# Minibinder interface with thioredoxin domain-containing protein 17

Target, thioredoxin domain-containing protein 17: MVIEHNVKGYDEFKTLVGELEQSEKPIFVLFSGGKDENGESWCPYCVTAEPVVHDALSKAPENAHFIHVDVGERSYWKDVNNPFRKDPKTHLVWVPTLLRWNTQKRVDSDRCSKKDLVEMVFEDDE

Starting design, an 82-residue minibinder: SPPEEEDEDIDEEELEILLYMLAQYLLEQSERFGQPISEAEIARYARQFLEQFGINDPDRIAYYTQRLIRLVREAQAQHQHQ

Modelled complex:
Amino acid sequence: MVIEHNVKGYDEFKTLVGELEQSEKPIFVLFSGGKDENGESWCPYCVTAEPVVHDALSKAPENAHFIHVDVGERSYWKDVNNPFRKDPKTHLVWVPTLLRWNTQKRVDSDRCSKKDLVEMVFEDDE
Amino acid sequence: SPPEEEDEDIDEEELEILLYMLAQYLLEQSERFGQPISEAEIARYARQFLEQFGINDPDRIAYYTQRLIRLVREAQAQHQHQ
């Protein structure tokens, strides 16, 4: 019951998330490494994480937004000036990173393949 | 085999900047959750981080892992004196 979005690159992501913030619905974001023309991702941890995260969407609040962000190619990711790294709201160190936008809830790297940890990101506070 | 790019290795100066950022991130997570980060966890993060930049040589991983451990400990010391 989440509303799924797919964007590529920082500018598309910032435009979309800025629009979605107006709705007051929770926004969850998975930042993932890109795939080449053969569908091969440069990010093996992302490949492993994507099905785990997608299966966990059933734990998210009704009508929440889920944004899958393709951060681009490895060469772009290597750039220290990468805006995903410099933006204080994303402050990415790794892909994959799963976070709840405008909160402190995030998991990263191989932890995005741990079902219980991923579900904790989607679940409301008790 | 993984695709090869013309500039496969990251510049050493850029890598130092990224390692510094990683050290600050790890300290922030440790403080946020109230748990000290062990050297084993630092080493695990170092390996995963370096692999993202195509660094898979064990000697380079070991070298940068030791640098990361040192950076985290230095950041911990500075943070505790503020």

The site includes a hydrophobic loop of the target (Val93, Trp94, Val95), with the polar Asp108, Ser109 and Asp110 to one side and Arg74, Trp77, Lys78, Val80 and Arg85 to the other. The binder meets it mainly with two helices. Helix 1 supplies Glu14, Leu18, Leu22, Tyr25 and Arg32, and helix 2 supplies Arg44, Tyr45, Gln48, Phe49, Glu51, Gln52 and Phe53.

All structures here, and all verdicts on whether binding rises, falls or holds, come from computation rather than measurement. Each trial edits the parent, meaning the best design so far, and is compared with it.

## Helix 2 and the central loop

Trial 1 puts arginine in place of the binder's Tyr45, for a predicted gain. The tyrosine packs on target Trp94 and hydrogen-bonds to target Arg111. Arginine keeps the packing, forms a salt bridge with target Asp108 and hydrogen-bonds to target Ser109. Its long stem and charged tip seem to suit a spot between an aromatic ring and an acid, despite the like charge of Arg111 nearby. This design becomes the parent.

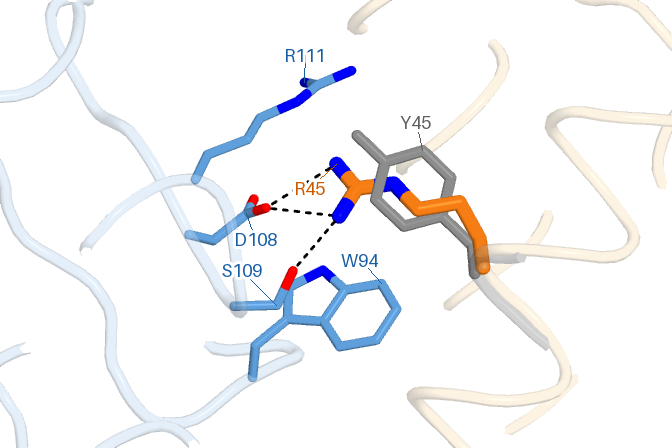
Arginine in place of Tyr45 beside target Trp94, Asp108, Ser109 and Arg111, with the old side chain gray, the new one orange and target residues blue. Each close-up shows one of several predicted models, with close polar atoms joined by dashes; the discussion ignores those that don't recur across predictions.

Trial 2 combines leucine in place of Phe49, asparagine in place of Glu51 and aspartate in place of Phe53, and the predicted loss is large. In the parent, Phe49 rests on target Val93 and Trp94, Glu51 hydrogen-bonds to the target's Tyr45, and Phe53 lies against target Lys78. The variant has no reliable modelled pose, so its contacts are unknown. Removing both aromatic rings may cost too much nonpolar surface.

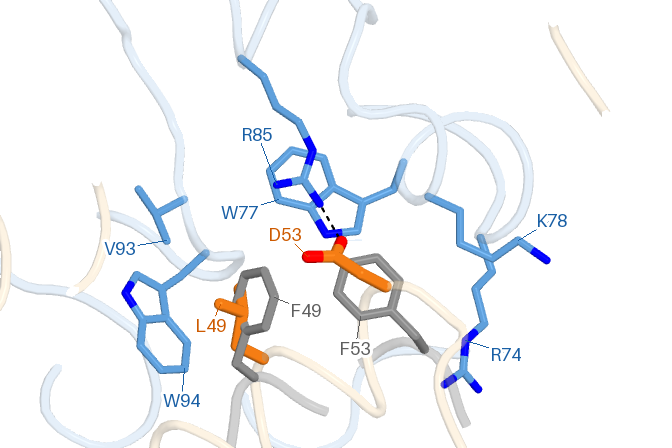
Aspartate in place of Phe53 and leucine in place of Phe49, with target Arg74, Trp77, Lys78, Val93 and Trp94.

## Helix 1 at the Val80 patch

With valine in place of Leu18 and alanine in place of Arg44, trial 3 is predicted to bind more weakly. Leu18 packs on target Val80 and Arg85, while Arg44 forms a salt bridge with target Asp110. Valine has less reach and alanine has no charge. Either could matter, and the pose is too uncertain to say which.

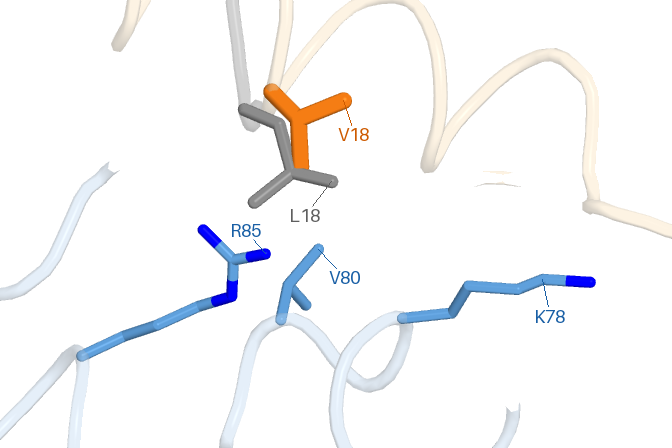
Valine in place of Leu18, near target Lys78, Val80 and Arg85.

Trial 4, alanine in place of Glu8 and tryptophan in place of Leu18, gives a large predicted loss. Glu8 hydrogen-bonds to target Lys78 through its backbone, which alanine could also do. Suspicion therefore leans toward tryptophan crowding target Val80 and Arg85, though no dependable pose confirms it.

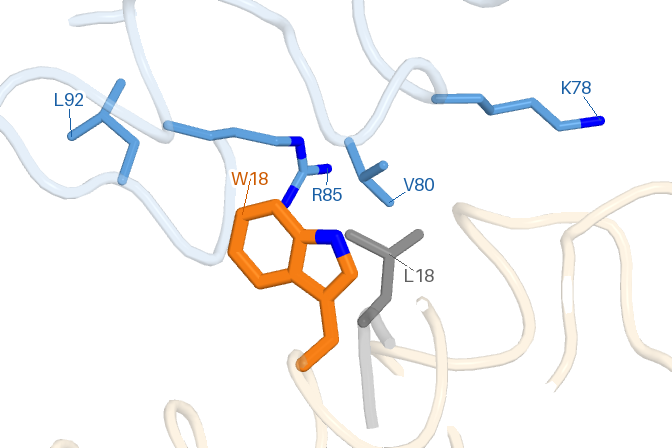
Tryptophan in place of Leu18, near target Lys78, Val80, Arg85 and Leu92.

Trial 5 has histidine in place of Leu18, isoleucine in place of Arg32 and leucine in place of Phe49. It is predicted to bind more weakly. Isoleucine cannot reproduce the side-chain hydrogen bonding of Arg32 at target Gln104, and the other edits alter packing on target Val80 and Trp94. With the binder's placement unresolved, the cause stays open.

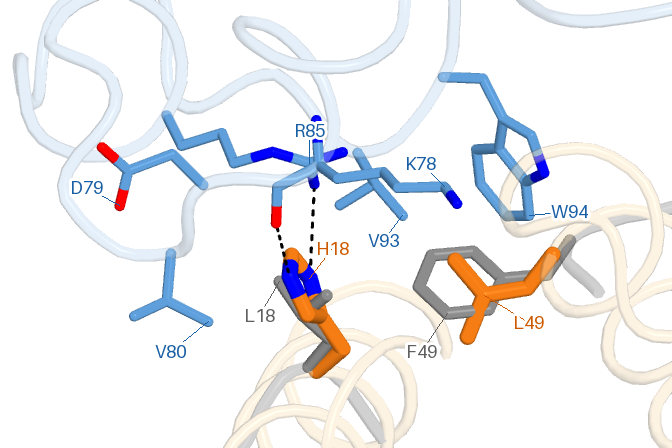
Histidine in place of Leu18 and leucine in place of Phe49, with target Val80, Arg85, Val93 and Trp94.

## Gln52 and target Trp77

Threonine in place of Ile17, asparagine in place of Arg44 and tryptophan in place of Gln52 make trial 6 a predicted loss. Ile17 has no consistent contact in this parent, but Arg44 pairs with target Asp110 and Gln52 hydrogen-bonds to target Trp77. Losing the charge or adding a bulky ring could each do harm, and no trustworthy pose separates them.

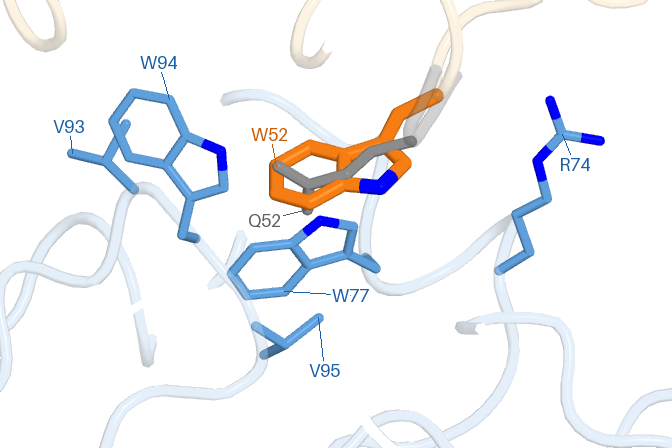
Tryptophan in place of Gln52, among target Arg74, Trp77, Val93, Trp94 and Val95.

Trial 7 pairs leucine in place of Phe49 with asparagine in place of Gln52 and is predicted to bind much more weakly. Both side chains shrink, which might loosen the packing on target Val93 and Trp94 and put target Trp77 beyond hydrogen-bonding reach. This is conjecture, as the variant does not settle into a clear pose.

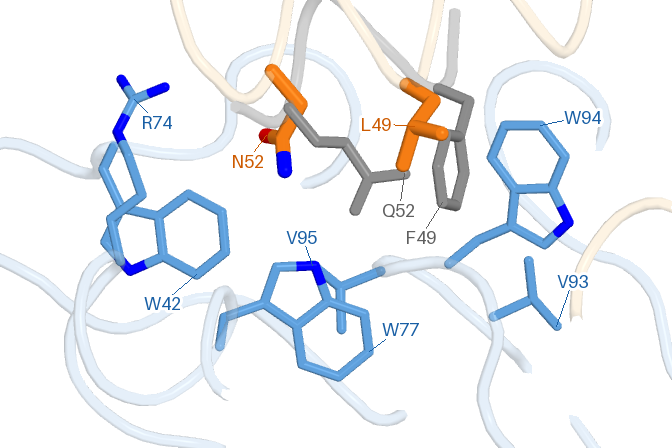
Asparagine in place of Gln52 and leucine in place of Phe49, laid onto the parent's pose beside target Trp77, Val93 and Trp94.

## The Lys78 side of the site

Trial 8 makes a single edit, histidine in place of Leu18, and predicted binding is about the same. Histidine packs on target Val80 and Arg85 as leucine does, and adds a hydrogen bond to the backbone of target Lys78. That bond may only repay the cost of burying a polar ring. Histidine alone thus does not explain trial 5, and the parent keeps its leucine.

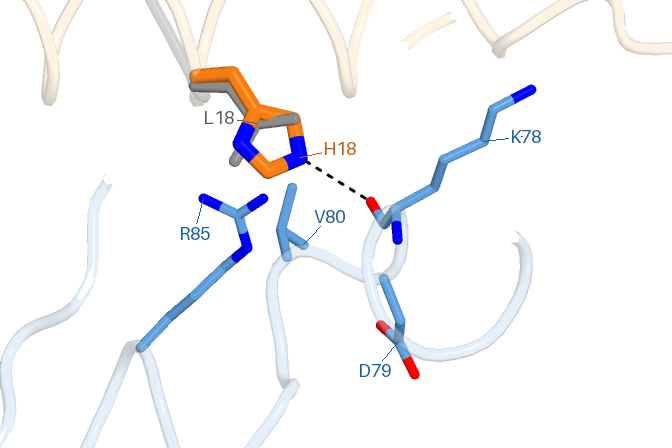
Histidine in place of Leu18, beside target Lys78, Asp79, Val80 and Arg85.

In trial 9, isoleucine in place of both Glu14 and Phe53 brings a predicted loss. The original residues pack on target Val80 and Lys78, respectively. Isoleucine branches close to the backbone and may fit either spot poorly, but the new contacts cannot be modelled reliably.

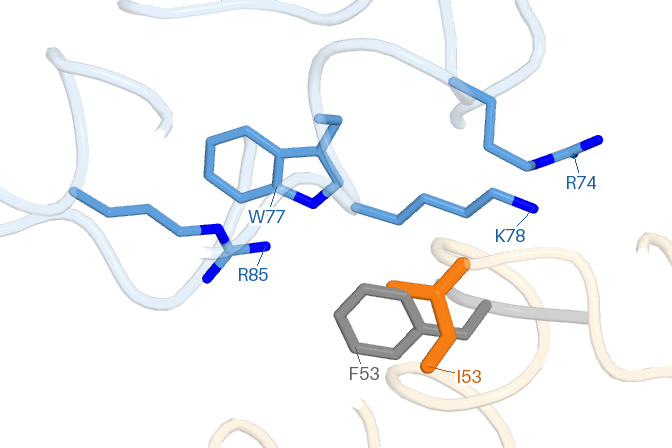
Isoleucine in place of Phe53, near target Arg74, Trp77, Lys78 and Arg85.

Trial 10, with aspartate in place of Phe53 and arginine in place of Gly54, is predicted to bind more weakly. Aspartate offers little nonpolar surface to the stem of target Lys78. Gly54, in the loop after helix 2, only grazes target Arg74, and an arginine there could be repelled. Both ideas are tentative because the pose is uncertain.

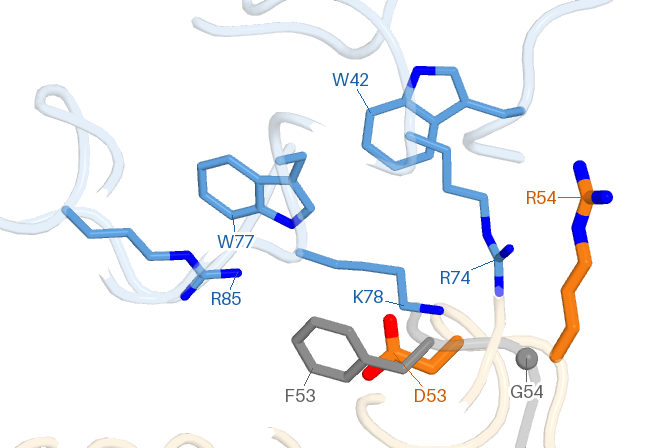
Aspartate in place of Phe53 and arginine in place of Gly54, with target Trp42, Arg74, Trp77, Lys78 and Arg85.

## The central loop and the Arg74 edge

Trial 11 puts alanine in place of Leu22 and aspartate in place of Gly54, for a large predicted gain. Leu22 packs on target Val93 and Trp94, which alanine only brushes, while Asp54 now lies against target Arg74. Binder Tyr25 gains packing on target Arg106, and binder Gln52 a hydrogen bond to the backbone of target Val93, although binder Arg45 loses its bond to target Ser109. A smaller residue 22 may let the helices seat better, and an acid should suit the positive edge. Neither edit is tested alone, and both pass into the new parent.

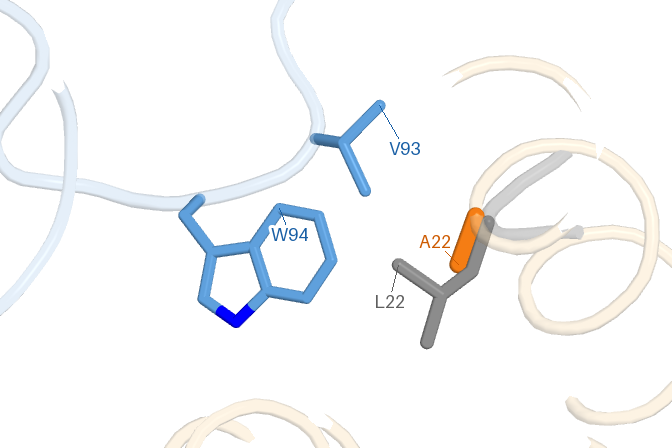
Alanine in place of Leu22, facing target Val93 and Trp94.

Trial 12 combines proline in place of Glu12, aspartate in place of Glu14 and leucine in place of Phe53, and is predicted to bind more tightly. Position 12 stays clear of the target, Asp14 still packs on target Val80, and Leu53 still packs on target Lys78. The differences lie elsewhere. Binder Arg45 regains target Ser109 and adds a backbone hydrogen bond to target Trp94, while binder Gln52 leaves target Trp77 and Val93 for Trp42. A small shift in seating may be responsible, and all three edits are carried forward.

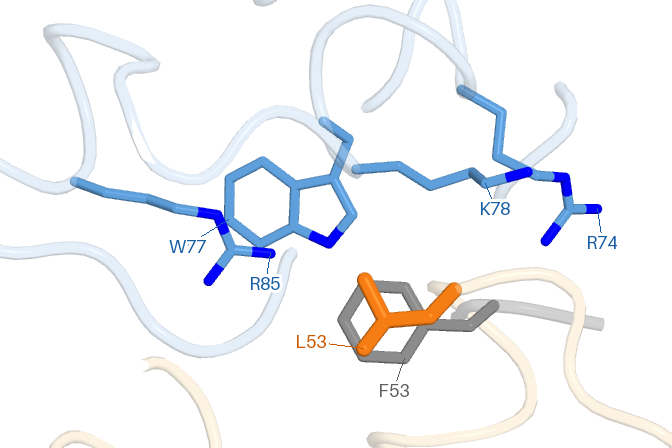
Leucine in place of Phe53, beside target Arg74, Trp77, Lys78 and Arg85.

## The middle of helix 1 and Phe49

Alanine in place of Ile17, histidine in place of Leu18 and leucine in place of Met21 give a predicted loss in trial 13. In this parent Ile17 packs on target Val80, which alanine scarcely reaches. His18 keeps leucine's packing and hydrogen-bonds to target Arg85 and the Lys78 backbone. Position 21 makes only glancing contact either way, and binder Arg45 loses its bond to target Ser109.

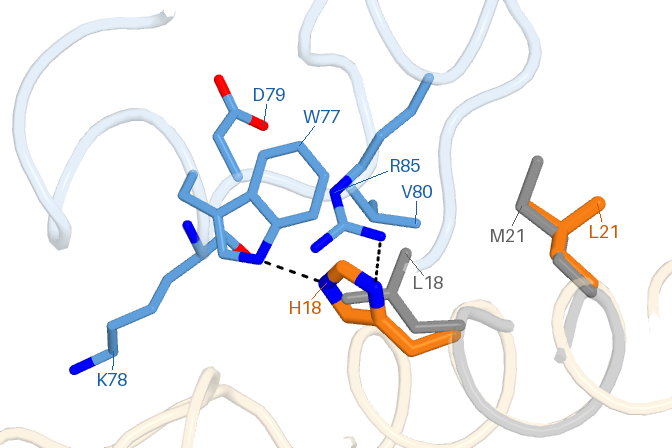
Histidine in place of Leu18 and leucine in place of Met21, with target Trp77, Lys78, Asp79, Val80 and Arg85.

Trial 14 uses histidine in place of Leu18 and leucine in place of both Met21 and Phe49. Predicted binding is essentially unchanged, so the parent stays. His18 makes the same contacts as in trial 13, and the bond to target Ser109 is again missing. Leu49 holds target Trp94 but gives up Val93. The comparison points to the shortened residue 17 as the likely cost in trial 13, and shows that Leu49 can be tolerated in this setting.

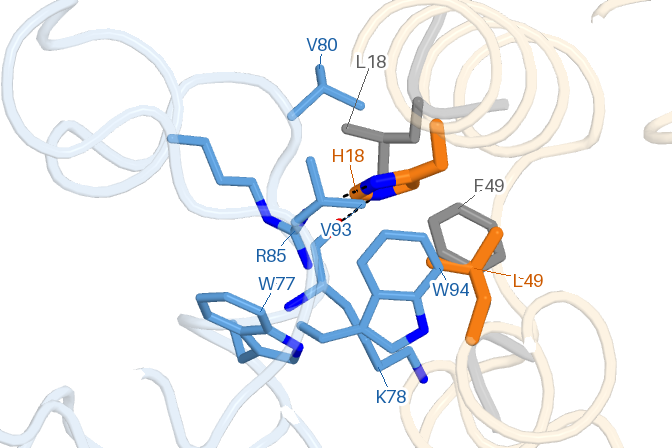
Histidine in place of Leu18 and leucine in place of Phe49, with target Lys78, Val80, Arg85, Val93 and Trp94.

Trial 15 has leucine in place of Met21, aspartate in place of Gln24 and leucine in place of Phe49, and is predicted to bind more weakly. Leu21 remains marginal, Leu49 again packs only on target Trp94, and binder Tyr25 slips off target His91. Position 24 has no lasting contact before or after, so the contacts explain little. Aspartate may weaken the helix, or His18 may have offset the leucines in trial 14.

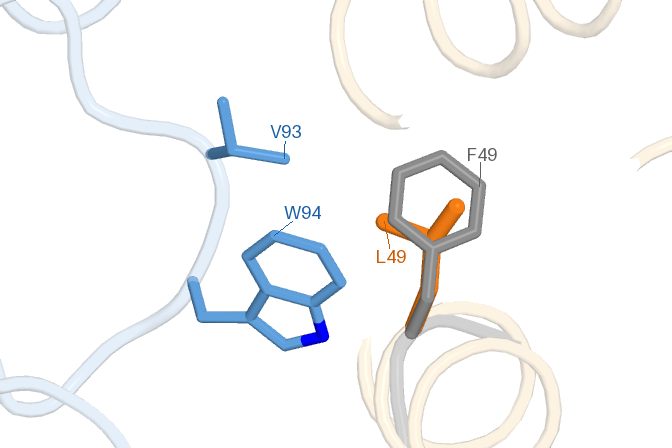
Leucine in place of Phe49, against target Val93 and Trp94.

## Around target Trp94 and Gln104

In trial 16, asparagine in place of Asp14, methionine in place of Leu26 and isoleucine in place of Arg45 produce a large predicted loss. Asn14 preserves the packing on target Val80, and Met26 that on target Trp94. Ile45 also touches Trp94, but loses the backbone hydrogen bond to it, the salt bridge with target Asp108 and the bond to target Ser109. Together with trial 1, this makes the missing arginine the likeliest cause.

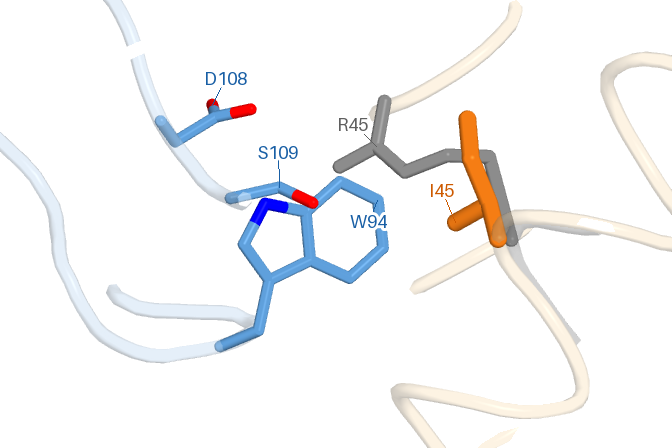
Isoleucine in place of Arg45, near target Trp94, Asp108 and Ser109.

Trial 17, glycine in place of Leu26 and histidine in place of Arg32, is predicted to bind much more weakly. His32 packs on target Gln104 as arginine does, whereas Gly26 loses leucine's contact with target Trp94. Glycine also tends to destabilize helices, so it is the stronger suspect, though it is not isolated.

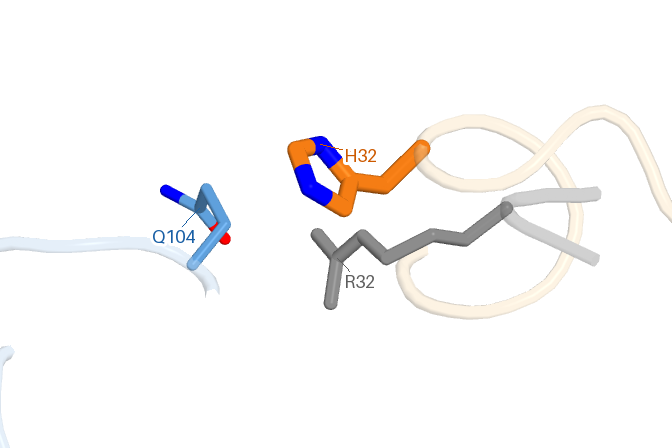
Histidine in place of Arg32, beside target Gln104.

Glutamate in place of Ala22, the only edit in trial 18, causes a large predicted loss. The longer side chain packs on target Val93 and Trp94 and even hydrogen-bonds to Trp94. Yet binder Leu26 loses its packing on that tryptophan, binder Arg45 its backbone bond to it, and binder Tyr25 its contact with target His91. Glutamate probably buries a charge and displaces better partners.

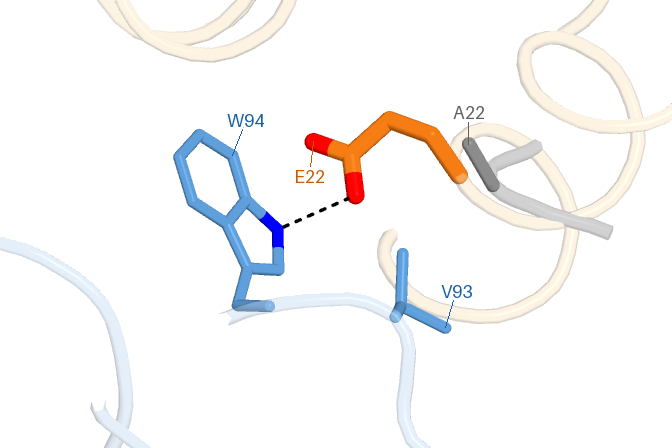
Glutamate in place of Ala22, against target Val93 and Trp94.

## The outer face of helix 2

Trial 19 puts glutamate in place of Arg47 and leaves predicted binding about level. Neither side chain makes steady contact with the target, which probably explains the tolerance. Binder Glu51 gains a salt bridge with target Arg74 to no clear benefit, and the edit is not kept.

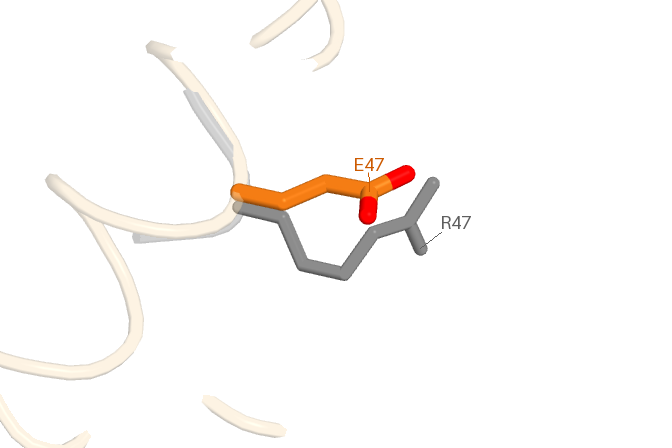
Glutamate in place of Arg47, with no target residue close enough to be drawn.

## The whole interface

The best design comes from trial 12 and carries Pro12, Asp14, Ala22, Arg45, Leu53 and Asp54. It has a confidently modelled interface and is predicted to bind much more tightly than the starting design.

Final sequence: SPPEEEDEDIDPEDLEILLYMAAQYLLEQSERFGQPISEAEIARRARQFLEQLDINDPDRIAYYTQRLIRLVREAQAQHQHQ

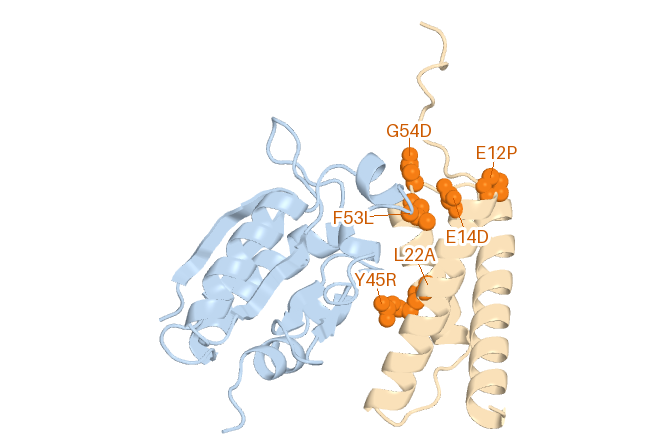
The final complex, with the target pale blue, the binder pale orange and side chains that differ from the start as orange spheres.

The predictions favor a binder that surrounds target Val93 and Trp94 with Tyr25, Leu26 and Phe49 while keeping position 22 small. Arginine at binder position 45 has the clearest individual support, lying along target Trp94 and pairing with target Asp108. Binder Arg44 adds a salt bridge to target Asp110.

On the other flank, the models favor binder Ile17 and a medium-sized residue 18, leucine or histidine, against target Val80. On evidence from combined edits, they also favor binder Gln52 near the target Val95 backbone, leucine at 53 against target Lys78, and aspartate at 54 beside target Arg74.

The clearest thing to avoid is glutamate at binder position 22. Less certain liabilities are glycine at 26, tryptophan at 18, aspartate at 53, arginine at 54, and losing the positive charge at 44 or 45. An added hydrogen bond or salt bridge does not by itself ensure a predicted gain, especially when it disturbs the packing around target Trp94.